# Reshaping a minibinder against a VOC family protein

A phenylalanine on one of the target's helices offered its aromatic ring to the binder, close to a glycine-rich loop and a group of strand residues. The target was a VOC family protein from Alphaproteobacteria, possibly a single domain of it, and the binder had 75 residues. Nothing here was made or assayed; all structures and binding effects are computed predictions.

Target sequence: MSRIFGPVRQNGYVVRDIHAAMDHWINVMGVGPWFHLPDIKFDWFHHRGQPSGLRKAVSIAMAGDIQIELIQPLNDEPSLYKEFLDAGFEGLQHIAFHTDTFEETRAKALSAGYVVGQEGCIGGAGGHFCFLDTGQDRYPGTVIELSETSGFKKQVFEKLKAEAASWDGSNPIRKIG

Starting binder: VTFFDRNSPAFKKMTDSAQDMFLLFVYLFANRFRSRRRDDDDDRRARAEFKREIRKYLRAINGDFDDDDDFDFFF

The predicted pose of the binder on its target:
């Protein structure tokens, strides 16, 4: 685990076709079930300090104690996801940490020289997240997500683990909304 | 499968993003309550806990939420 951020909770993938990506993870990787949110809305979302109208599809599943998140942008609005795709990449784009002390942890990261690449709020009060650039000019960085945790979000995370642990391969994609 | 009326005032008061997270929570936790009625204290406790957590969540995201804005679950 990180001495600053704690244990890694999620590996985030950015893809051009989220359904093809889920099929690969189900049939090749044996990971499921997947919970698919076809059009995620933000309470607010900023890319590099500027408001963005990003919409995205998201699918989540558990690979043991690590959540796998698949993200497909649904419009051309600015985001680190769009930057990744425009650079010609698909695949692992970020790792994520959860915290009950979001503002304190974010402030510590900024004081250490981390830069916010994007941030927003999802799910109402207590749903703040930020994406941090961990690199410097001399070394390739890693994008990390810091996400605020609540009792509600912790319960969801543990339930997702339980669903994966008992999964027999049936009903592999479960649409939410 | 529908666990509550999406036209309910309490659901309509949520932001669009809060509604997404609420639907995921209900999908994960309320499905056990669609089976036949069981004479089980653990099941009654789980329903009560689920409803308490929903009220706590609604108060956290909407300071105007009160006890009269209760949800009508189909279980």
């Amino acid at each position: 685990m990180s001495r600053i951020f704690g244990p890694v909770r999620q590996n985030g993938y950015v893809v051009r076709d989220i359904h093809a990506a889920m099929d690969h993870w189900i049939n090749v990787m044996g990971v499921g079930p997947w919970f698919h949110l076809p059009d995620i809305k933000f309470d607010w979302f900023h890319h590099r300090g500027q408001p963005s109208g990003l919409r995205k599809a998201v699918s989540i599943a558990m690979a043991g104690d690590i959540q796998i998140e698949l993200i497909q942008p649904l419009n051309d609005e600015p985001s680190l996801y769009k930057e990744f795709l425009d650079a010609g990449f698909e695949g692992l784009q970020h790792i994520a940490f959860h915290t009950d002390t979001f503002e304190e942890t974010r402030a510590k990261a900024l004081s250490a020289g981390y830069v916010v690449g994007q941030e927003g709020c999802i799910g109402g009060a207590g749903g703040h997240f930020c994406f941090l650039d961990t690199g410097q000019d001399r070394y390739p960085g890693t994008v990390i997500e810091l996400s605020e945790t609540s009792g509600f979000k912790k319960q969801v995370f543990e339930k997702l683990k339980a669903e994966a642990a008992s999964w027999d391969g049936s009903n592999p994609i479960r649409k939410i909304g | 499968v529908t666990f509550f009326d999406r036209n309910s005032p309490a659901f309509k008061k949520m932001t669009d993003s809060a509604q997404d997270m609420f639907l995921l929570f209900v999908y994960l936790f309320a499905n056990r309550f669609r089976s036949r009625r069981r004479d089980d204290d653990d099941d009654r406790r789980a329903r009560a806990e689920f409803k308490r957590e929903i009220r706590k969540y609604l108060r956290a995201i909407n300071g105007d939420f009160d006890d009269d804005d209760d949800f009508d679950f189909f279980f």

The binder's second helix supplied most of the starting interface. At one end, its Ser17 hydrogen-bonded to target Asp43 and the backbone of Gly123. Further along, binder Leu24, Tyr27 and Leu28 gathered around target Phe35, while binder Phe25 and, from the third helix, Tyr57 met that helical phenylalanine, target Phe152. In each round, a script made substitutions in the parent, the best design so far, and the result was compared with it.

## Round 1: Ser17Arg and Glu53His

Ser17Arg with Glu53His made the modelled interaction much weaker. No reliable pose emerged, so the new contacts could not be read. Serine had fitted against target Phe42 and Ile122 while forming its two hydrogen bonds, and arginine may have been too long for that space. Binder Glu53 had only grazed target Gln155.

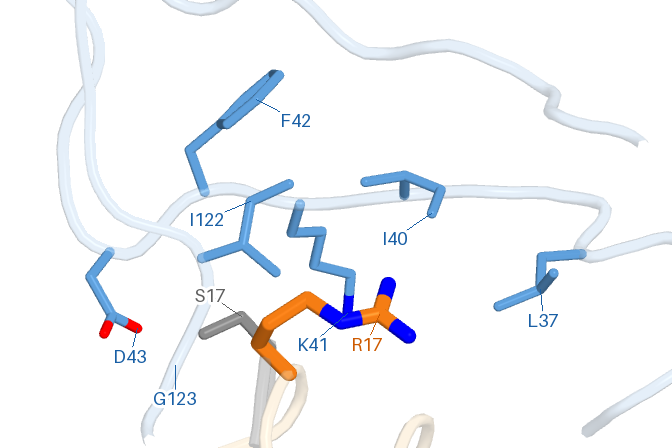
Ser17Arg near target Phe42, Asp43, Ile122 and Gly123, with the old side chain gray, the new one orange and target residues blue. Only one of the repeated predictions is pictured each time, with dashes for its possible hydrogen bonds; only those that persist from model to model count as bonds in the text.

## Round 2: Leu28Phe and Ile61Ala

With Leu28Phe and Ile61Ala, the predicted interaction also weakened sharply, leaving no trustworthy pose. The leucine had nestled among target Phe35, Val156, Lys159 and Leu160, a hydrophobic patch that a rigid ring might overfill. The isoleucine had merely brushed the target's glycine-rich loop. The starting design remained the parent.

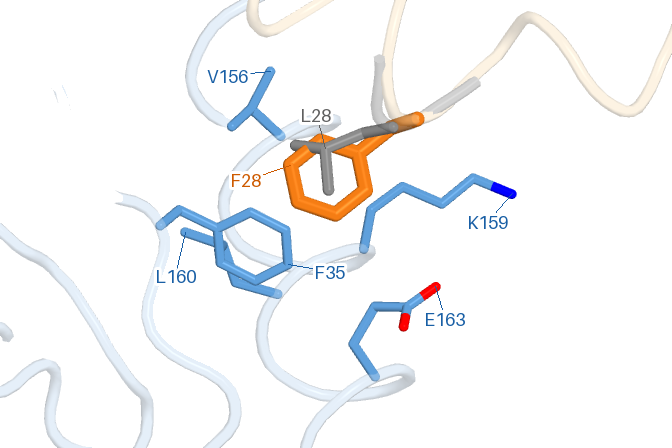
Leu28Phe among target Phe35, Val156, Lys159 and Leu160.

## Round 3: Asp16Glu, Ala18Gln and Asp20Thr

Asp16Glu, Ala18Gln and Asp20Thr together strengthened the modelled interaction and were carried forward. Binder Glu16, one carbon longer than aspartate, still lay against target Lys41 and now formed a salt bridge with Arg55. Binder Gln18 extended the alanine's contact with target Gly123 to Gly124. Binder Thr20 touched the target only lightly, but removed a negative charge from near target Asp39. Any of these could have helped.

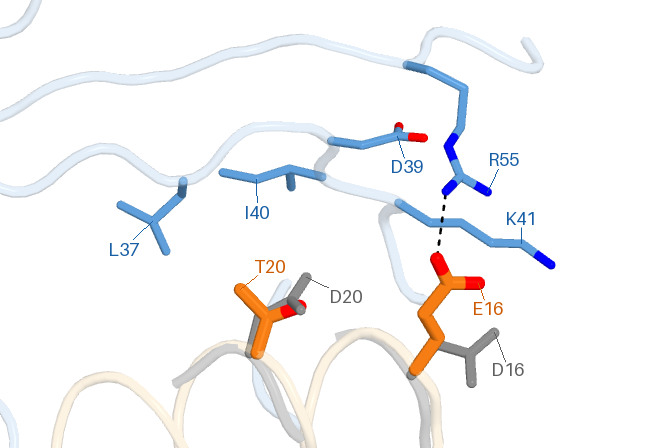
Asp20Thr and Asp16Glu beside target Leu37, Asp39, Lys41 and Arg55.

## Round 4: Ala60Glu and Ile61Met

Ala60Glu and Ile61Met left the modelled interaction essentially unchanged. Binder Glu60 reached beyond target Ala125 toward Ser150, Gly151 and Phe152, though only loosely. Binder Met61 formed a backbone-to-backbone hydrogen bond with target Ala125, which the isoleucine had just skimmed. The extra contacts brought no evident benefit, and the parent stayed.

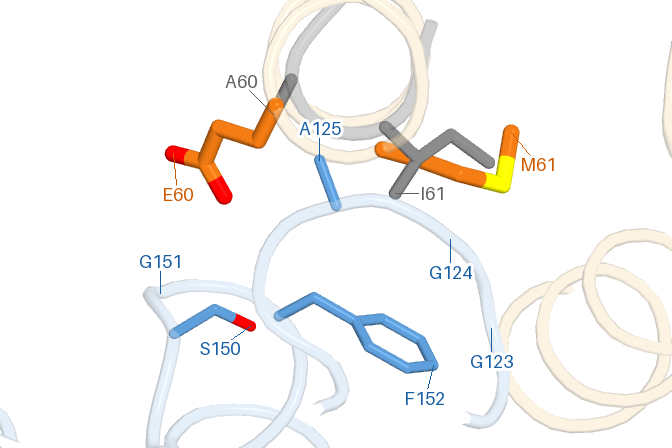
Ile61Met and Ala60Glu near target Gly123, Ala125, Gly151 and Phe152.

## Round 5: Phe29Ala, Asn31Ala, Ala60Glu and Ile61Met

When Phe29Ala and Asn31Ala accompanied Ala60Glu and Ile61Met, the predicted interaction grew stronger, and all four entered the parent. Since the latter pair had been neutral, the alanines probably made the difference.

Binder Phe29 had rested on target Gln155, Val156 and Lys159, whereas Asn31 had no lasting contact. Both alanines scarcely met the target. However, binder Phe25 gained contact with target Lys159, binder Leu28 with Val156, and binder Arg34 formed a salt bridge with Glu163. Small, helix-favoring residues may have let their neighbors settle closer.

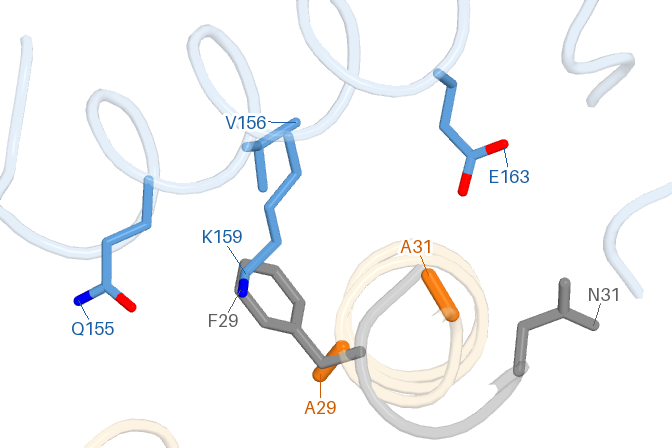
Phe29Ala and Asn31Ala facing target Gln155, Val156, Lys159 and Glu163.

## Round 6: Ser17Arg, Leu23Val, Glu53Asn and Glu60Asp

A far weaker modelled interaction followed Ser17Arg, Leu23Val, Glu53Asn and Glu60Asp. The binder adopted a different pose, in which Arg17 had no stable contact and the serine's bond to target Gly123 was gone. Binder Glu53 had by now formed a salt bridge with target Lys159; Asn53 instead bonded to the backbone of target Lys175. Binder Val23 met target Lys159, and binder Asp60 drifted toward target Asn171. Both designs carrying Arg17 had thus failed to hold the original pose.

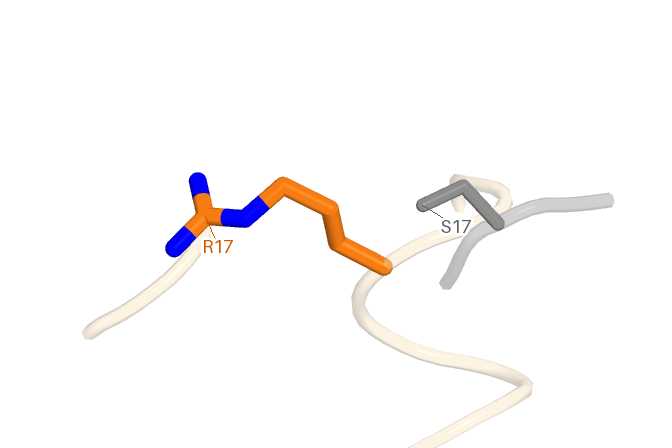
Ser17Arg with the old binder laid onto the new pose, where no target residue is near enough to draw.

## Round 7: Phe25Leu and Leu28Val

The modelled interaction weakened with Phe25Leu and Leu28Val. Binder Leu25 kept target Val156 and Lys159 but exchanged Gln155 for Phe152. The shorter binder Val28 no longer reached target Val156, and binder Arg34 lost its salt bridge. Both side chains remained hydrophobic, which suggested that size and shape mattered too.

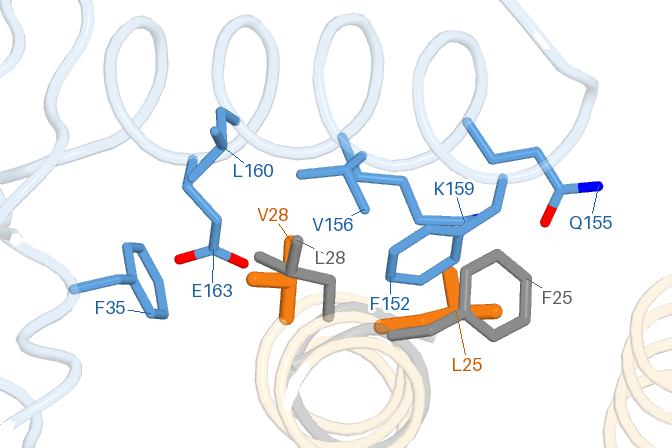
Leu28Val and Phe25Leu against target Phe35, Phe152, Val156 and Lys159.

## Round 8: Glu16Met, Phe25Leu and Glu53Pro

Glu16Met, Phe25Leu and Glu53Pro produced a much weaker predicted interaction. Binder Met16 lay against target Asp39 and Lys41 but could not pair with Arg55. Binder Pro53 touched target Lys159 without a charge to offer, and proline can also distort a helix. Binder Leu25 met only target Phe152. With binder Arg34 disengaging as well, three salt bridges had disappeared.

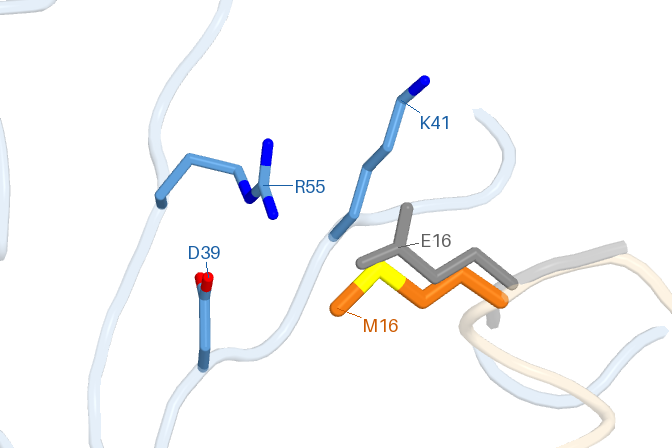
Glu16Met beside target Asp39, Lys41 and Arg55.

## Round 9: Leu28Ser, Ala31Glu, Glu53Val and Glu60Lys

Combining Leu28Ser, Ala31Glu, Glu53Val and Glu60Lys greatly weakened the modelled interaction. No dependable pose was found, so explanations rested on the parent's contacts. Binder Ser28 would leave the hydrophobic patch poorly filled, Glu31 would bring a like charge toward target Glu163, and Val53 could not pair with target Lys159. Binder Lys60 reversed the charge at a loosely engaged position.

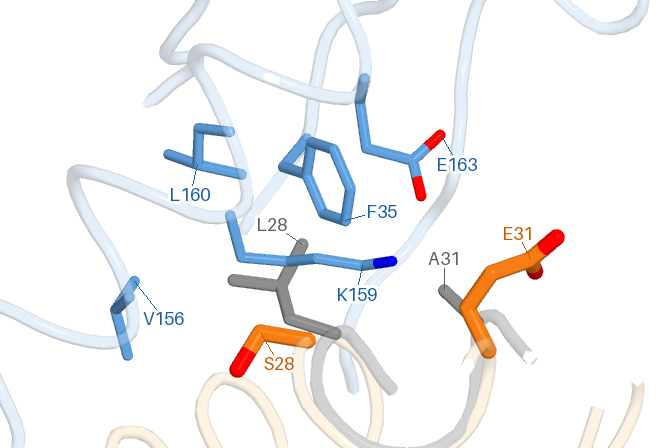
Leu28Ser and Ala31Glu near target Phe35, Val156, Leu160 and Glu163.

## Round 10: Phe3Tyr and Tyr57Val

Phe3Tyr and Tyr57Val gave a stronger modelled interaction and formed the next parent. Binder position 3 had no persistent target contact before or after. Binder Val57 retained the tyrosine's contact with target Phe152, and binder Met21, Phe25 and Glu60 now joined it on that residue. The smaller side chain plausibly made room for them, although it was never tried alone.

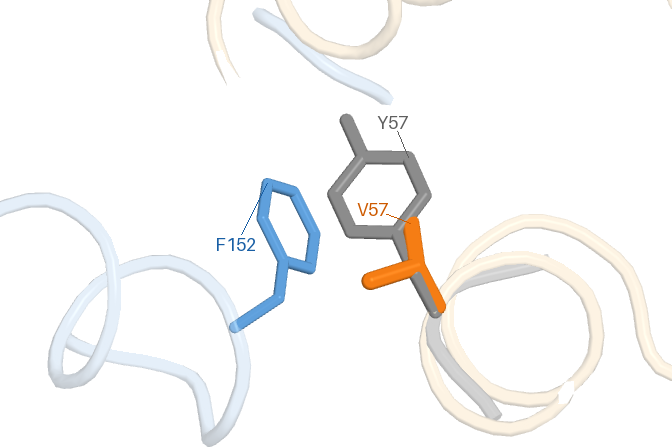
Tyr57Val next to target Phe152.

## Round 11: Glu16Ala and Gln18Trp

Under Glu16Ala and Gln18Trp, the predicted interaction became weaker. Binder Ala16 still touched target Lys41 but gave up the salt bridge to Arg55. Binder Trp18 left the glutamine's partners, target Gly123 and Gly124, for Phe152, while binder Glu60 lost its hold on that residue. The bulky indole may have competed for space already well used.

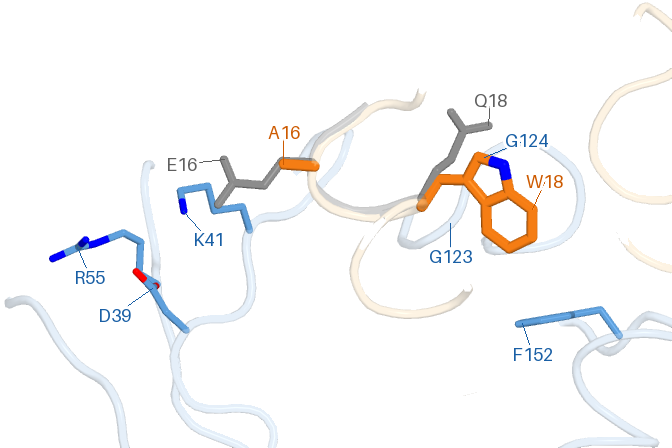
Gln18Trp and Glu16Ala with target Lys41, Arg55, Gly123, Gly124 and Phe152.

## Round 12: Phe22Leu and Asn62Leu

Phe22Leu with Asn62Leu strengthened the modelled interaction, and both were kept. Neither position touched the target consistently, before or after. The one new interface feature, binder Arg32 approaching the like-charged target Lys159, would ordinarily be unfavorable. The contacts did not explain the gain; an effect on the binder's own helices was possible.

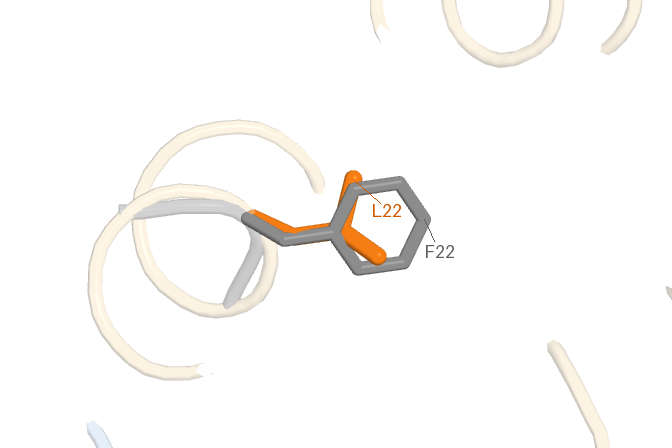
Phe22Leu, with no target residue close enough to be drawn.

## Round 13: Glu16Lys, Ala31Phe and Glu53Asp

Glu16Lys, Ala31Phe and Glu53Asp yielded a weaker predicted interaction. Binder Lys16 stayed against target Lys41 but lost the bridge to Arg55. Binder Asp53 kept its negative charge yet lost target Lys159, apparently for lack of reach. Binder Phe31 pressed on target Glu163 more fully than alanine had, which evidently did not compensate.

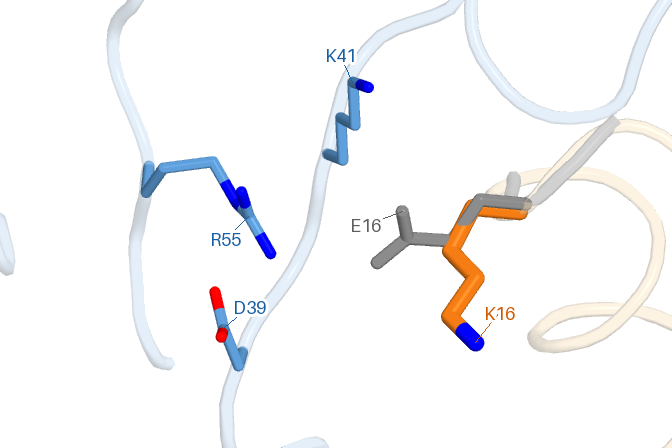
Glu16Lys near target Asp39, Lys41 and Arg55.

## Round 14: Leu28Gly and Val57Asn

After Leu28Gly and Val57Asn, the modelled interaction was far weaker. Binder Asn57 remained on target Phe152 and added a hydrogen bond to Gln155. Glycine, with no side chain and little helical preference, left the leucine's patch almost untouched. Nearby, binder Leu24 lost target Ile176, Tyr27 lost target Arg174, and Arg34 lost target Glu163, suggesting that the leucine had steadied this whole stretch.

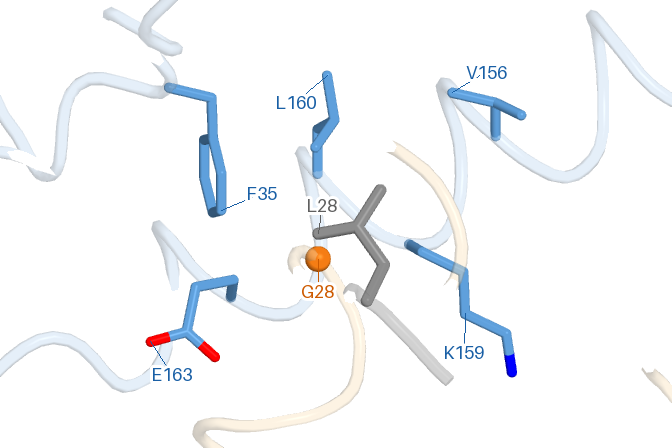
Leu28Gly facing target Phe35, Val156, Lys159 and Leu160.

## Round 15: Glu16Lys, Ala29Gly and Ala31Arg

Glu16Lys, Ala29Gly and Ala31Arg weakened the predicted interaction severely. Binder Lys16 put a positive charge beside target Arg55, replacing attraction with likely repulsion. Binder Arg31 formed a salt bridge with target Glu163, but binder Arg34 lost its own, and the new arginine also sat near target Arg174. Binder Gly29 grazed target Lys159 as alanine had, while possibly loosening the helix.

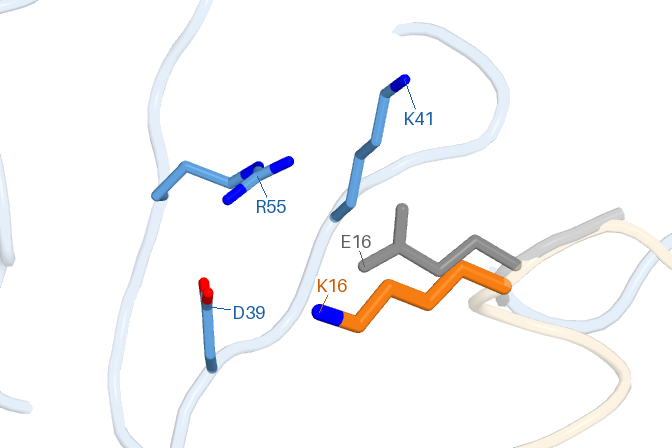
Glu16Lys alongside target Asp39, Lys41 and Arg55.

## Round 16: Leu24Phe and Glu60Leu

The pairing of Leu24Phe and Glu60Leu made the modelled interaction weaker. Binder Phe24 added target Leu37, Ile60 and Val156 to the leucine's partners, Phe35 and Ile176. Binder Leu60 still covered target Gly151 and Phe152 but lacked the hydrogen bond that glutamate had come to make with the Phe152 backbone. Binder Ser17 also lost target Asp43 and Ile122. Broader hydrophobic contact seemed to come at the cost of well-placed polar bonds.

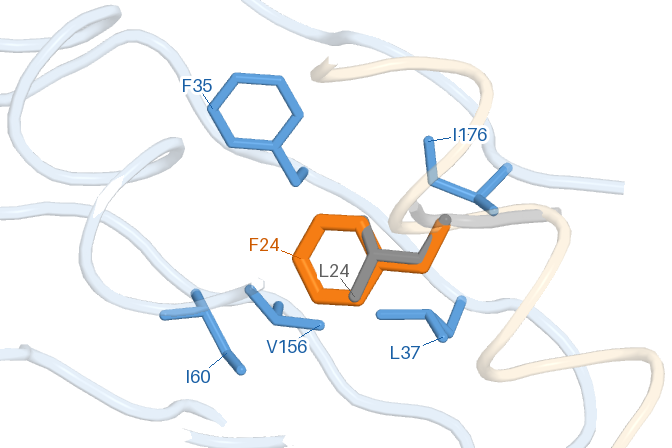
Leu24Phe among target Phe35, Leu37, Ile60, Val156 and Ile176.

## Round 17: Phe4Val, Ala29Gln, Val57Tyr and Asp69Glu

Phe4Val, Ala29Gln, Val57Tyr and Asp69Glu led to a weaker predicted interaction. Binder positions 4 and 69 made no sustained target contact in either form. Binder Gln29 hydrogen-bonded to target Gln155 and leaned on Lys159, while binder Phe25 and Glu53 both lost that lysine. With tyrosine back on target Phe152, binder Met21 lost its contact there. Both larger side chains may have displaced useful neighbors.

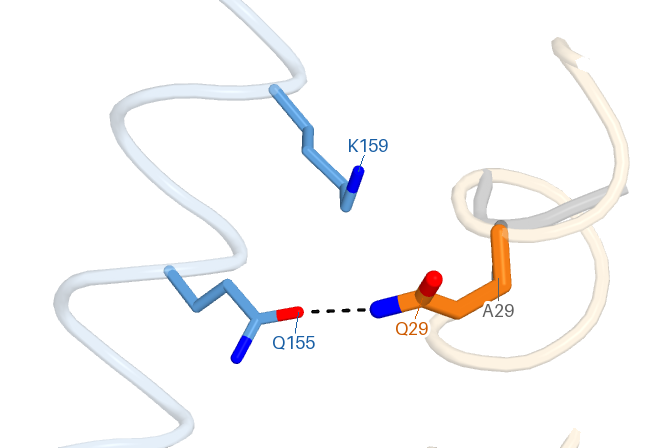
Ala29Gln beside target Gln155 and Lys159.

## The resulting design

The best design came from round 12 and carried Phe3Tyr, Asp16Glu, Ala18Gln, Asp20Thr, Phe22Leu, Phe29Ala, Asn31Ala, Tyr57Val, Ala60Glu, Ile61Met and Asn62Leu. Its modelled interaction was far stronger than the starting binder's, and its interface was predicted with confidence.

Final binder: VTYFDRNSPAFKKMTESQQTMLLLFVYLAAARFRSRRRDDDDDRRARAEFKREIRKVLREMLGDFDDDDDFDFFF

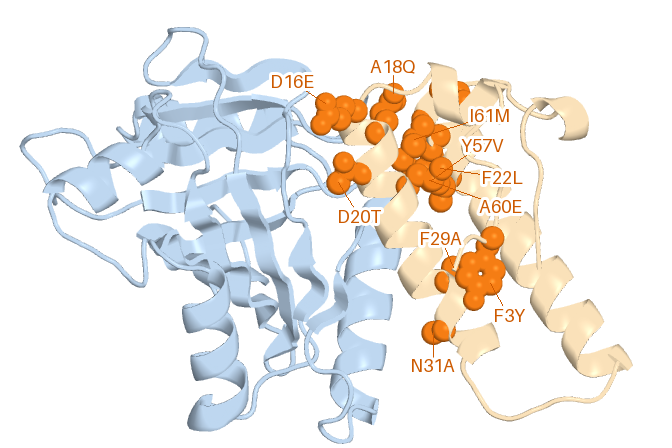
The final complex, with the target pale blue, the binder pale orange and side chains that differ from the start as orange spheres.

## What this target wants from a binder

Substitutions always came in groups, so preferences at single positions remained inferences. The predictions favored two hydrophobic clusters. In one, binder Leu24, Tyr27 and Leu28 covered target Phe35 and its surroundings, and every design with a larger or smaller residue at 28 fared worse. In the other, binder Met21, Phe25, Val57, Glu60 and Met61 shared target Phe152, with a compact, nonpolar residue preferred at 57.

Around these clusters, the predictions favored precisely sized polar groups: binder Ser17 for target Asp43 and Gly123, Gln18 along the glycine-rich loop, and Arg34 opposite target Glu163. Glutamate suited binder positions 16, 53 and 60, reaching target Arg55, Lys159 and the Phe152 backbone, respectively. Alanine suited positions 29 and 31.

The modelled results argued against positive charge at binder positions 16 and 17, glycine or proline at the helical interface positions tried, and extra bulk at 18, 24, 29, 31 or 57, where a side chain's own contacts often came with losses for its neighbors.